# Antibody substitutions against the multidrug resistance operon repressor of Photobacterium damselae

The antibody Fv described here covers a mostly helical patch on the multidrug resistance operon repressor of Photobacterium damselae. One helix runs through the patch, presenting a pair of acidic side chains, then an arginine, a cysteine, a threonine and a glutamine. Beside it lies a short loop of aspartate, leucine and proline.

Target sequence: MNDEKKIELVKELARLMMVTRSQIQQQMKRHDLPCNVESVRTLDELLNHPGINSHQLCQLTGFDKAHIARKVTEFEQKQLVYRQKDQKDKRITQLYLTAEGMDVARCCITLRNQTVLELMAGIQPNALESLNIFLESFKAENQK

Starting design: VH: QITLKESGPTLVKPTQTLTLTCTFSGFSISTSGFMASWIRQPPGKALEWLASIYSSDLKFYNPSLKSRLTVTKDTSKNQVVLTMTNMDPVDTATYYCARREDSYLAYWGQGTLVTVSS VL: DIQMTQSPSSLSTSVGDRVTITCRASQDINKYLAWYQQKPGKAPKLLIYDASSLQSGVASRFSGSGSGTDFTFTISSLQPEDVATYFCQQYLVALYTFGQGTKLEIK

Computed backbone of the complex, before any changes:
């Protein structure tokens, strides 16, 4: 595979990601979810890590501090998240999903997963396994 | 002690609109984190979820029935109200309201049977 | 929709017997499964939540296990008062779905 084909492969992967995100967002609108596709990753981490602080959330999601601050504020205004001061170090603010926030997060995550599986349904299992091998190799060569 | 009681008509004619009320006692539906659901059960059949409403006024509807359903709450009467339009004999069922504890439906009303027939 | 398939549809057994009911989800629902008991003319009563956690006030002969797509409900020693229909329910998402039920009778 020449260099031009490798570059085109990466462009096609980017297009695949854009199509996937567009489909997820469309499904979220159809289900009247009070969040967008950009929020799903942050809600996922909040669901799995009760009491996480903003710094840890940045590290897990890969979003910067300003992005996380805006998302947490948005979620708080929508009653999906609440804050508590850490009992041992009151300079640390812990983040929790509300009961409503947990329902919303689970719906968003499930809808994302269902949409991804539907998009993958026509792809042969060996092609998916080959893609997985590629991604594992790429990750190993570019380990952070 | 928390209790839920469904009320409304027991007989409805086809094409009419059903309005059911769930009255809460021993608990304020204005409480943060409140969520209630409406579920129905046709005679001898499985339970079917219809709609849910949160203290925040967030609402979810069963997608197959969404165009026929409206759920609201009246905090002054401590009630949750379900409206279902264009009733049909296949909608004959016992209608329940239920309240969530954490993420699961722990508290149920006794149910009210609604028969749809001419 | 997440479909819940329950088996058997009915079961007749003797007092003191061990009862096993299964529930299969059409997709991975993690641990977000509840089991209910429903007696004729009554509302469902929650027995088990989070697949294996016993609801307060529920007898210890009731238990649940499983995760993902395959779940099991067990009565360790059947009592006369356990004659009822039993349902599973997923709550991974707020679009709740229920199993068709298992009618349990005593021989």
């Amino acid at each position: 595979m020449n260099d031009e084909k490798k570059i085109e492969l990466v462009k096609e992967l980017a297009r695949l990601m854009m199509v996937t995100r567009s489909q997820i967002q469309q499904q979220m609108k159809r289900h009247d979810l009070p969040c967008n596709v950009e929020s799903v990753r942050t809600l996922d981490e909040l669901l799995n890590h009760p009491g996480i602080n903003s710094h840890q959330l940045c590290q897990l999601t890969g979003f910067d501090k300003a992005h996380i601050a805006r998302k947490v504020t948005e979620f708080e205004q929508k009653q999906l998240v609440y804050r508590q001061k850490d009992q041992k170090d009151k300079r640390i603010t812990q983040l929790y999903l509300t009961a409503e926030g947990m329902d919303v997060a689970r719906c968003c995550i499930t809808l994302r997963n269902q949409t991804v599986l539907e998009l993958m349904a026509g792809i042969q299992p060996n092609a998916l396994e080959s893609l997985n091998i590629f991604l594992e190799s790429f990750k190993a060569e570019n380990q952070k | 002690q928390i209790t839920l009681k469904e009320s409304g008509p027991t007989l409805v004619k086809p094409t009419q609109t059903l309005t059911l009320t769930c009255t809460f006692s021993g608990f304020s539906i204005s409480t943060s984190g409140f969520m209630a659901s409406w579920i129905r059960q046709p005679p001898g059949k499985a339970l079917e979820w219809l709609a849910s409403i949160y203290s925040s006024d967030l609402k979810f509807y069963n997608p197959s029935l969404k165009s026929r359903l409206t759920v609201t709450k009246d905090t002054s009467k401590n009630q949750v109200v379900l409206t279902m339009t264009n009733m049909d004999p296949v909608d004959t069922a016992t209608y329940y309201c239920a309240r969530r504890e954490d993420s699961y439906l722990a508290y149920w009303g006794q149910g009210t049977l609604v028969t749809v027939s001419s | 929709d997440i479909q819940m398939t329950q088996s058997p549809s009915s079961l007749s057994t003797s007092v003191g017997d061990r009862v096993t009911i299964t529930c299969r989800a059409s997709q991975d629902i993690n641990k977000y499964l509840a089991w209910y008991q429903q007696k004729p003319g009554k509302a469902p009563k929650l027995l088990i939540y989070d697949a294996s956690s016993l609801q307060s006030g529920v007898a210890s002969r009731f238990s649940g296990s499983g995760s993902g797509t395959d779940f099991t409900f067990t009565i360790s020693s059947l009592q006369p008062e356990d004659v009822a229909t039993y349902f599973c329910q997923q709550y991974l998402v707020a679009l709740y779905t229920f199993g068709q039920g298992t009618k349990l009778e005593i021989k």

All structures and binding effects on this page are computed, and none has been measured. Residues are numbered sequentially along each chain, not by an antibody scheme, and those marked VH or VL belong to the binder.

In the starting design, VH Tyr54, Ser56, Leu58 and Arg100 gather around the target's acidic pair, Glu100 and Asp103. VH Leu58, Phe60 and Lys66 meet the target loop at Pro34, Leu33 and Asp32, respectively. Farther along the helix, VL Tyr32 lies against target Arg106, VL Val93 against Cys107 and Thr110, and VL Gln27 against Gln114. Each mutant is made from and compared with the incumbent, the best design so far.

## VL Tyr32Asp

VL Tyr32Asp leaves predicted binding about the same, and the starting design remains the incumbent. The CDR-L1 tyrosine rests against target Arg106, whereas the shorter aspartate hardly reaches it and forms no salt bridge. VH Ser56 gains packing on target Glu100, and VH Phe60 on target Asp103 and Cys107, which may offset the missing ring.

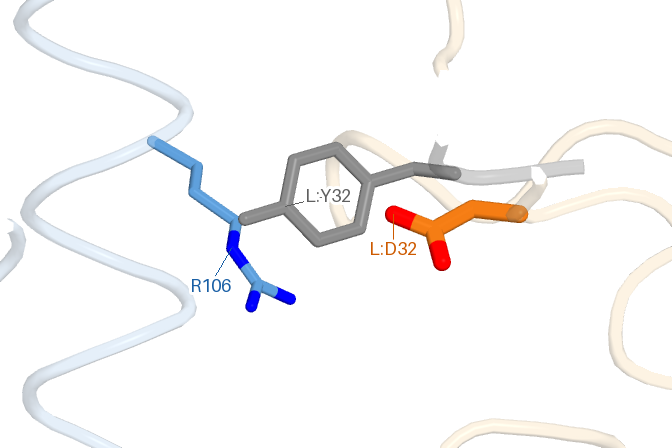
VL Tyr32Asp, with the old side chain in gray, the new one in orange and target Arg106 in blue. Here and below, any dashes link polar atoms that lie close in one sampled model; the description keeps to bonds found in a majority of the models.

## VH Gly33Asp

VH Gly33Asp is expected to help, and this mutant becomes the incumbent. Neither residue at this CDR-H1 position keeps up a contact with the target, although the backbone of VL Leu92 gains a hydrogen bond to target Arg106. Replacing a flexible glycine may steady the loop, but no direct contact explains the result.

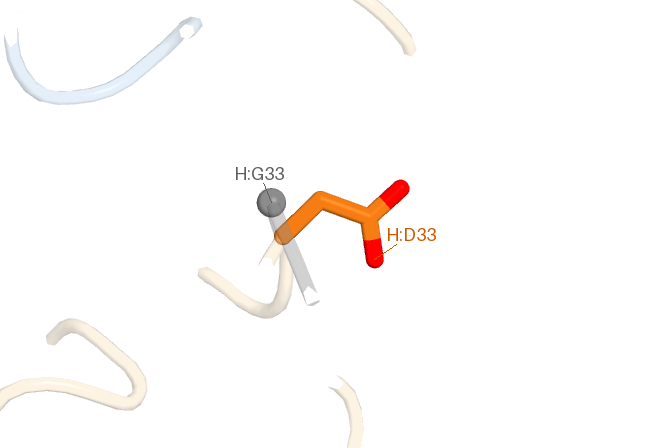
VH Gly33Asp, with no target residue near enough to be drawn.

## VL Val93Ile

VL Val93Ile makes no appreciable predicted difference and is not kept. Both branched side chains sit against target Cys107 and Thr110. This CDR-L3 position seems to have room for an extra carbon without profiting from it.

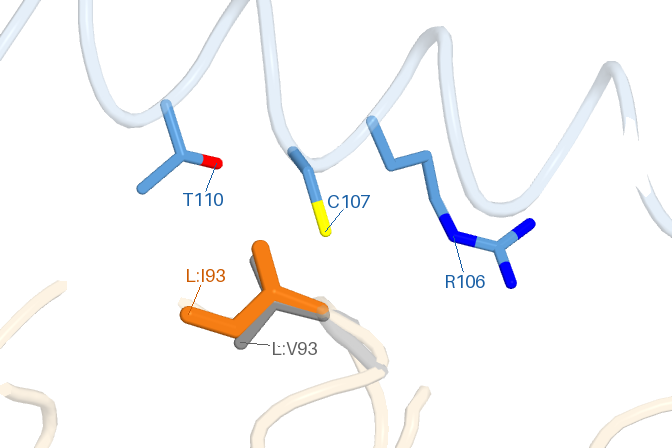
VL Val93Ile beside target Arg106, Cys107 and Thr110.

## VH Arg100Gln

VH Arg100Gln brings a large predicted loss, so the incumbent stays. The CDR-H3 arginine lies against target Ala99 and forms a salt bridge with Asp103. Glutamine can donate hydrogen bonds but has no charge, which is a likely cause. The mutant cannot be placed reliably on the target, so its own contacts are unknown.

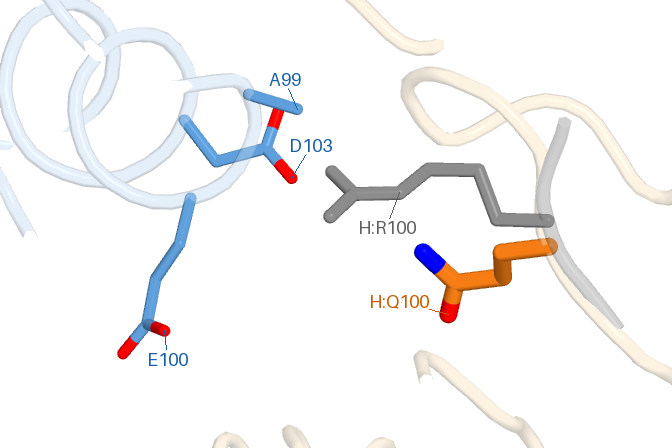
VH Arg100Gln with target Ala99, Glu100 and Asp103.

## VL Leu92Asp

VL Leu92Asp is expected to hurt badly and is set aside. In the incumbent, this CDR-L3 leucine hydrogen-bonds to target Arg106 through its backbone, as aspartate could in principle also do. The mutant's binding position is uncertain, and the contacts leave the loss unexplained.

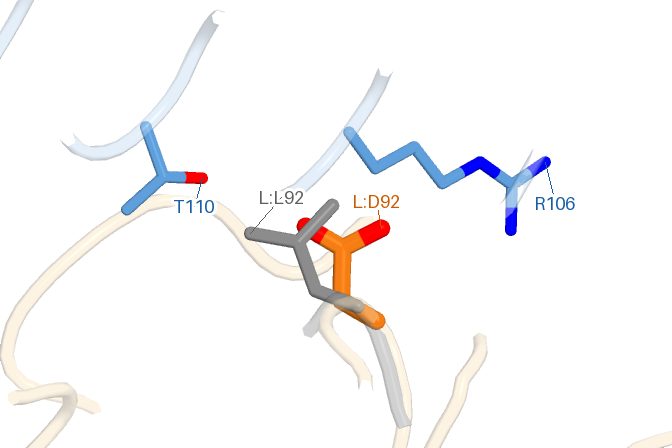
VL Leu92Asp near target Arg106 and Thr110.

## VH Tyr54Glu

With VH Tyr54Glu the predicted loss is large, and tyrosine is retained. Its ring, in CDR-H2, lies across target Glu100 and Asp103, and it hydrogen-bonds to Asp103. No dependable model of the mutant complex emerges, but removing the ring and putting a negative charge beside two acids would plausibly be costly.

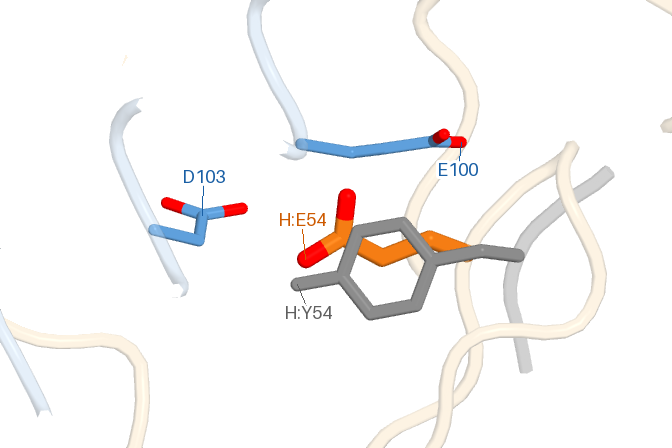
VH Tyr54Glu with target Glu100 and Asp103.

## VH Tyr54His

VH Tyr54His is also expected to hurt severely, leaving the incumbent in place. Again the mutant has no trustworthy placement. Histidine is aromatic and not negatively charged, so repulsion alone cannot account for both results at this position. Together they suggest that the target's acidic pair suits the particular size and hydrogen-bonding reach of tyrosine.

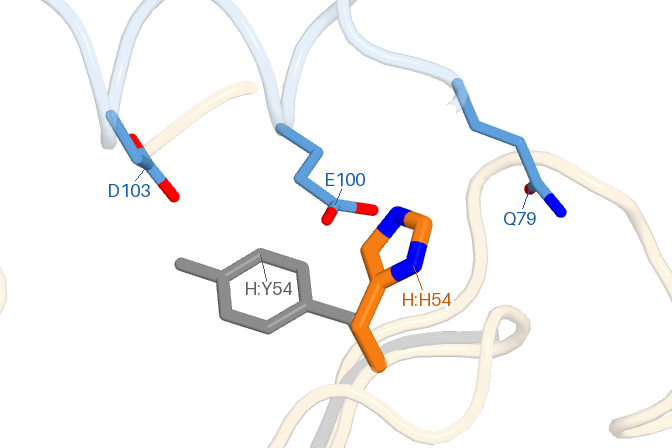
VH Tyr54His laid onto the earlier design's pose, with target Gln79, Glu100 and Asp103.

## VL Ala94Pro

VL Ala94Pro gives a predicted gain and joins VH Asp33 in the incumbent. Alanine only grazes target Cys107, while proline fits against both Cys107 and Asp103. Next door, VL Leu95 comes into contact with target His31. The proline ring adds nonpolar surface and restricts the backbone, so it may both fill a gap and hold CDR-L3 in a suitable shape.

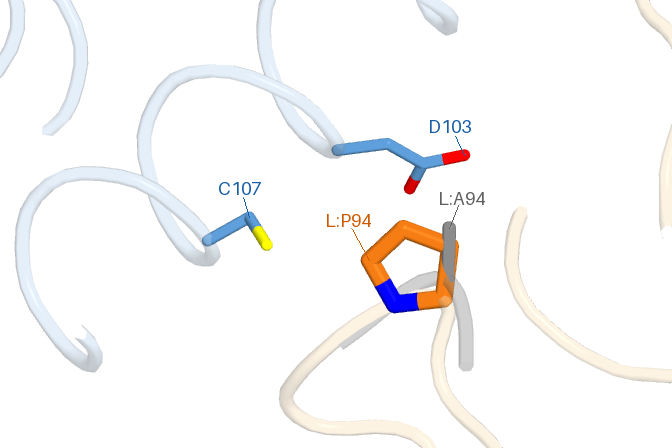
VL Ala94Pro beside target Asp103 and Cys107.

## VH Ser103Arg

A predicted loss follows from VH Ser103Arg, which is not carried forward. The small CDR-H3 serine scarcely meets target Arg106, but arginine brings its own positive charge close to it. VL Tyr32 gains a hydrogen bond to that target arginine and VL Val93 gains packing against it, while VL Leu92 loses its backbone bond to it and VL Pro94 parts from target Cys107. Repulsion probably contributes to this rearrangement and outweighs the new contacts.

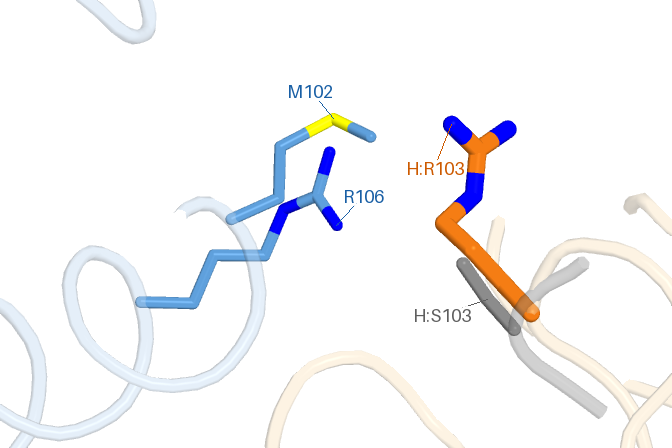
VH Ser103Arg with target Met102 and Arg106.

## VH Leu58Arg

VH Leu58Arg is expected to hurt greatly, and the incumbent stands. The CDR-H2 leucine touches both target Pro34 and Glu100. Arginine keeps the Glu100 contact and adds a salt bridge to it, but gives up Pro34, and the binder shifts. VH Phe60 comes off target Leu33, VH Lys66 loses a hydrogen bond to the backbone of target Arg30, and VL Leu92 loses its bond to target Arg106. The new charge pair apparently cannot make up for disturbing how the antibody sits.

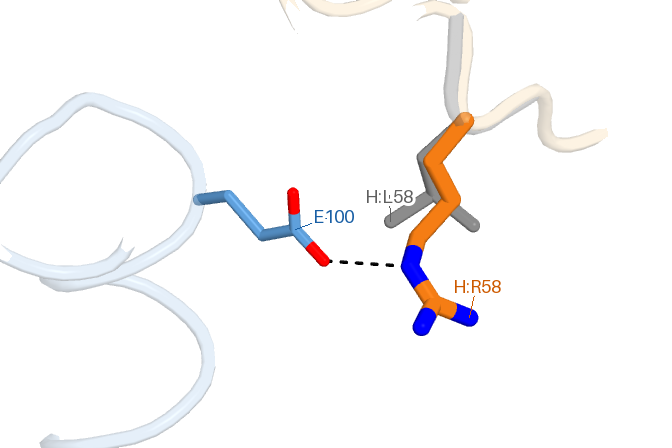
VH Leu58Arg with target Glu100, the old binder laid onto the new pose.

## VL Leu95Phe

VL Leu95Phe is expected to help and is added to the incumbent. Leucine rests on target His31 alone, whereas the broader phenylalanine spans His31 and Cys107. Elsewhere in CDR-L3, the VL Tyr91 backbone gains a hydrogen bond to target Arg106, and VL Leu92 settles against target Thr110. These additions seem to outweigh the loss of the VH Lys66 bond to target Arg30 and of VL Pro94 packing on target Asp103.

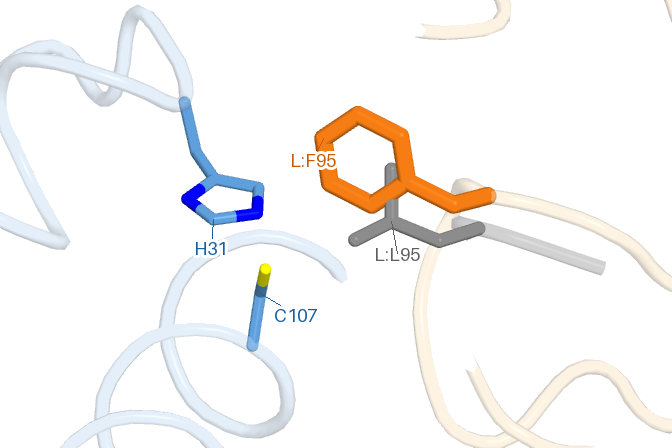
VL Leu95Phe with target His31 and Cys107.

## VL Phe95Glu

VL Phe95Glu produces a predicted loss, so phenylalanine stays. Glutamate hydrogen-bonds to target His31, but the packing against His31 and Cys107 disappears, as does the contact between VL Leu92 and target Thr110. The order of phenylalanine over both leucine and glutamate suggests that this spot rewards broad nonpolar coverage.

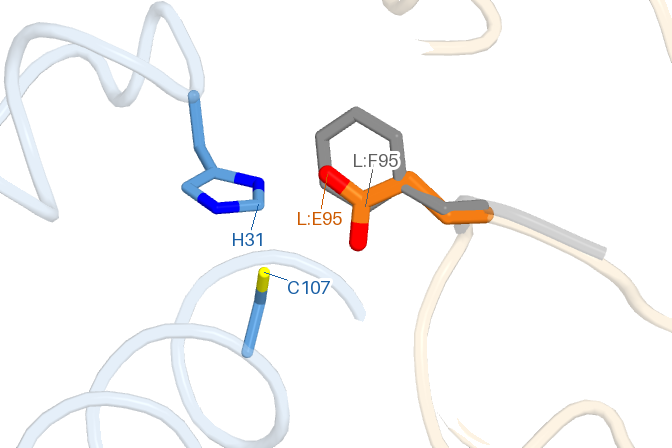
VL Phe95Glu with target His31 and Cys107.

## VH Arg100Asp

For VH Arg100Asp the prediction is a large loss, and the mutant is dropped. The salt bridge with target Asp103 gives way to two negative charges close together, and the packing on target Ala99 goes too. New hydrogen bonds from VH Ser103 to target Asp103 and Arg106 do not compensate. Since neutral glutamine also fares very poorly here, losing the arginine is probably damaging even without repulsion.

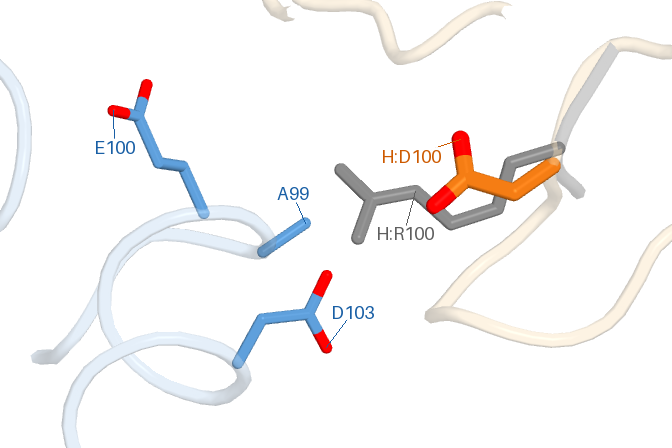
VH Arg100Asp with target Ala99, Glu100 and Asp103.

## VL Leu92Asp revisited

Made in the current incumbent, VL Leu92Asp is again expected to hurt, though less severely, and is not kept. The backbone hydrogen bond to target Arg106 survives, but packing on target Thr110 is lost and no salt bridge appears. The earlier incumbent lacks that packing, so it cannot explain both losses. A cost for bringing an unpaired charge into the interface could fit both.

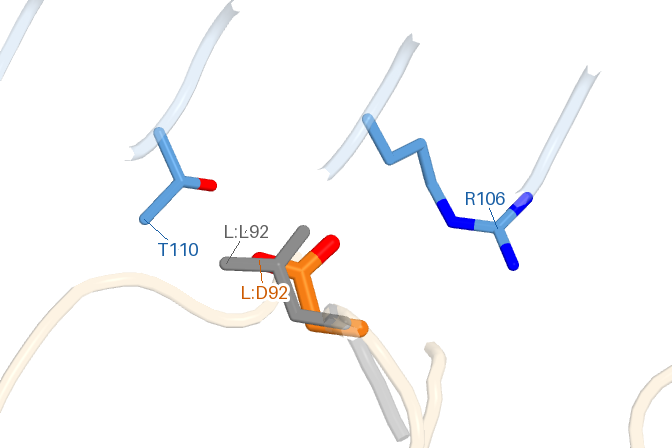
VL Leu92Asp beside target Arg106 and Thr110.

## VH Asp102Asn

Predicted binding is essentially unchanged by VH Asp102Asn, and the incumbent stays. Either residue only brushes target Ala99, so the charge at this CDR-H3 position seems to matter little. VL Leu92 loses its contact with target Thr110 without evident cost, suggesting that this contact alone contributes little.

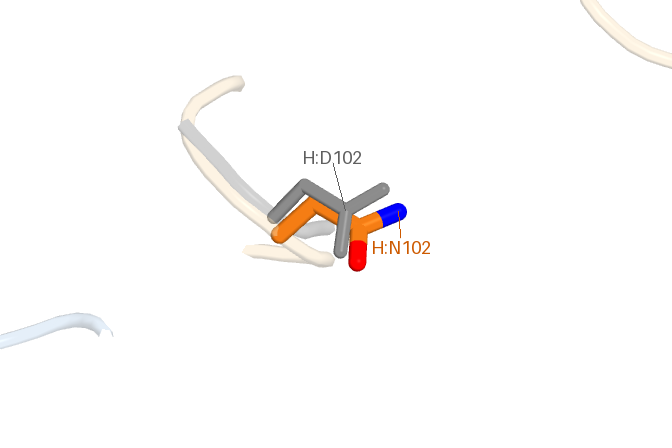
VH Asp102Asn, with no target residue close enough to be drawn.

## VH Ser55Ala

VH Ser55Ala is predicted to be about neutral and is not adopted. The CDR-H2 serine makes only glancing contact with target Gln79 and Glu100, and alanine makes no lasting contact at all. The hydroxyl appears dispensable.

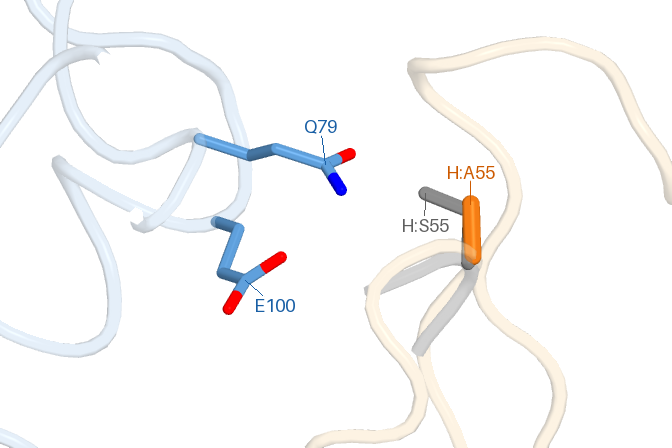
VH Ser55Ala near target Gln79 and Glu100.

## The final design

The best design in the series carries VH Gly33Asp, VL Ala94Pro and VL Leu95Phe. Together they give a large predicted gain over the start, and the interface is modelled with confidence.

Final sequence: VH: QITLKESGPTLVKPTQTLTLTCTFSGFSISTSDFMASWIRQPPGKALEWLASIYSSDLKFYNPSLKSRLTVTKDTSKNQVVLTMTNMDPVDTATYYCARREDSYLAYWGQGTLVTVSS VL: DIQMTQSPSSLSTSVGDRVTITCRASQDINKYLAWYQQKPGKAPKLLIYDASSLQSGVASRFSGSGSGTDFTFTISSLQPEDVATYFCQQYLVPFYTFGQGTKLEIK

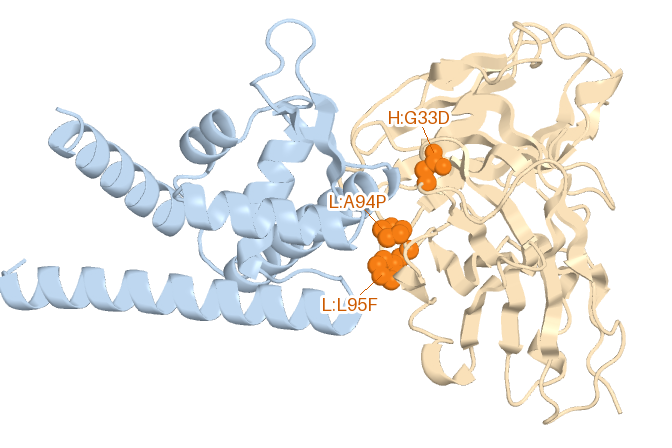
The whole final complex, with the target in pale blue, the binder in pale orange and the side chains that differ from the start as orange spheres.

## What this target wants from a binder

At the target's acidic pair, the predictions favor tyrosine at VH 54, lying across Glu100 and Asp103, and arginine at VH 100, forming a salt bridge with Asp103. Leucine at VH 58 links target Glu100 to the loop at Pro34. Every replacement tried at these three binder positions brings a large predicted loss.

Around target His31, Cys107 and Thr110, the predictions favor a nonpolar CDR-L3: leucine at VL 92, valine or isoleucine at VL 93, proline at VL 94 and phenylalanine at VL 95, with the loop's backbone hydrogen-bonding to target Arg106. Away from direct contact, they prefer aspartate to glycine at VH 33. VL 32, VH 55 and VH 102 each tolerate the one substitution tried.

The predictions disfavor acids facing target Asp103, a positive charge beside target Arg106, and charged residues in place of the nonpolar side chains at VH 58, VL 92 and VL 95, even where the exchange creates a salt bridge or a hydrogen bond.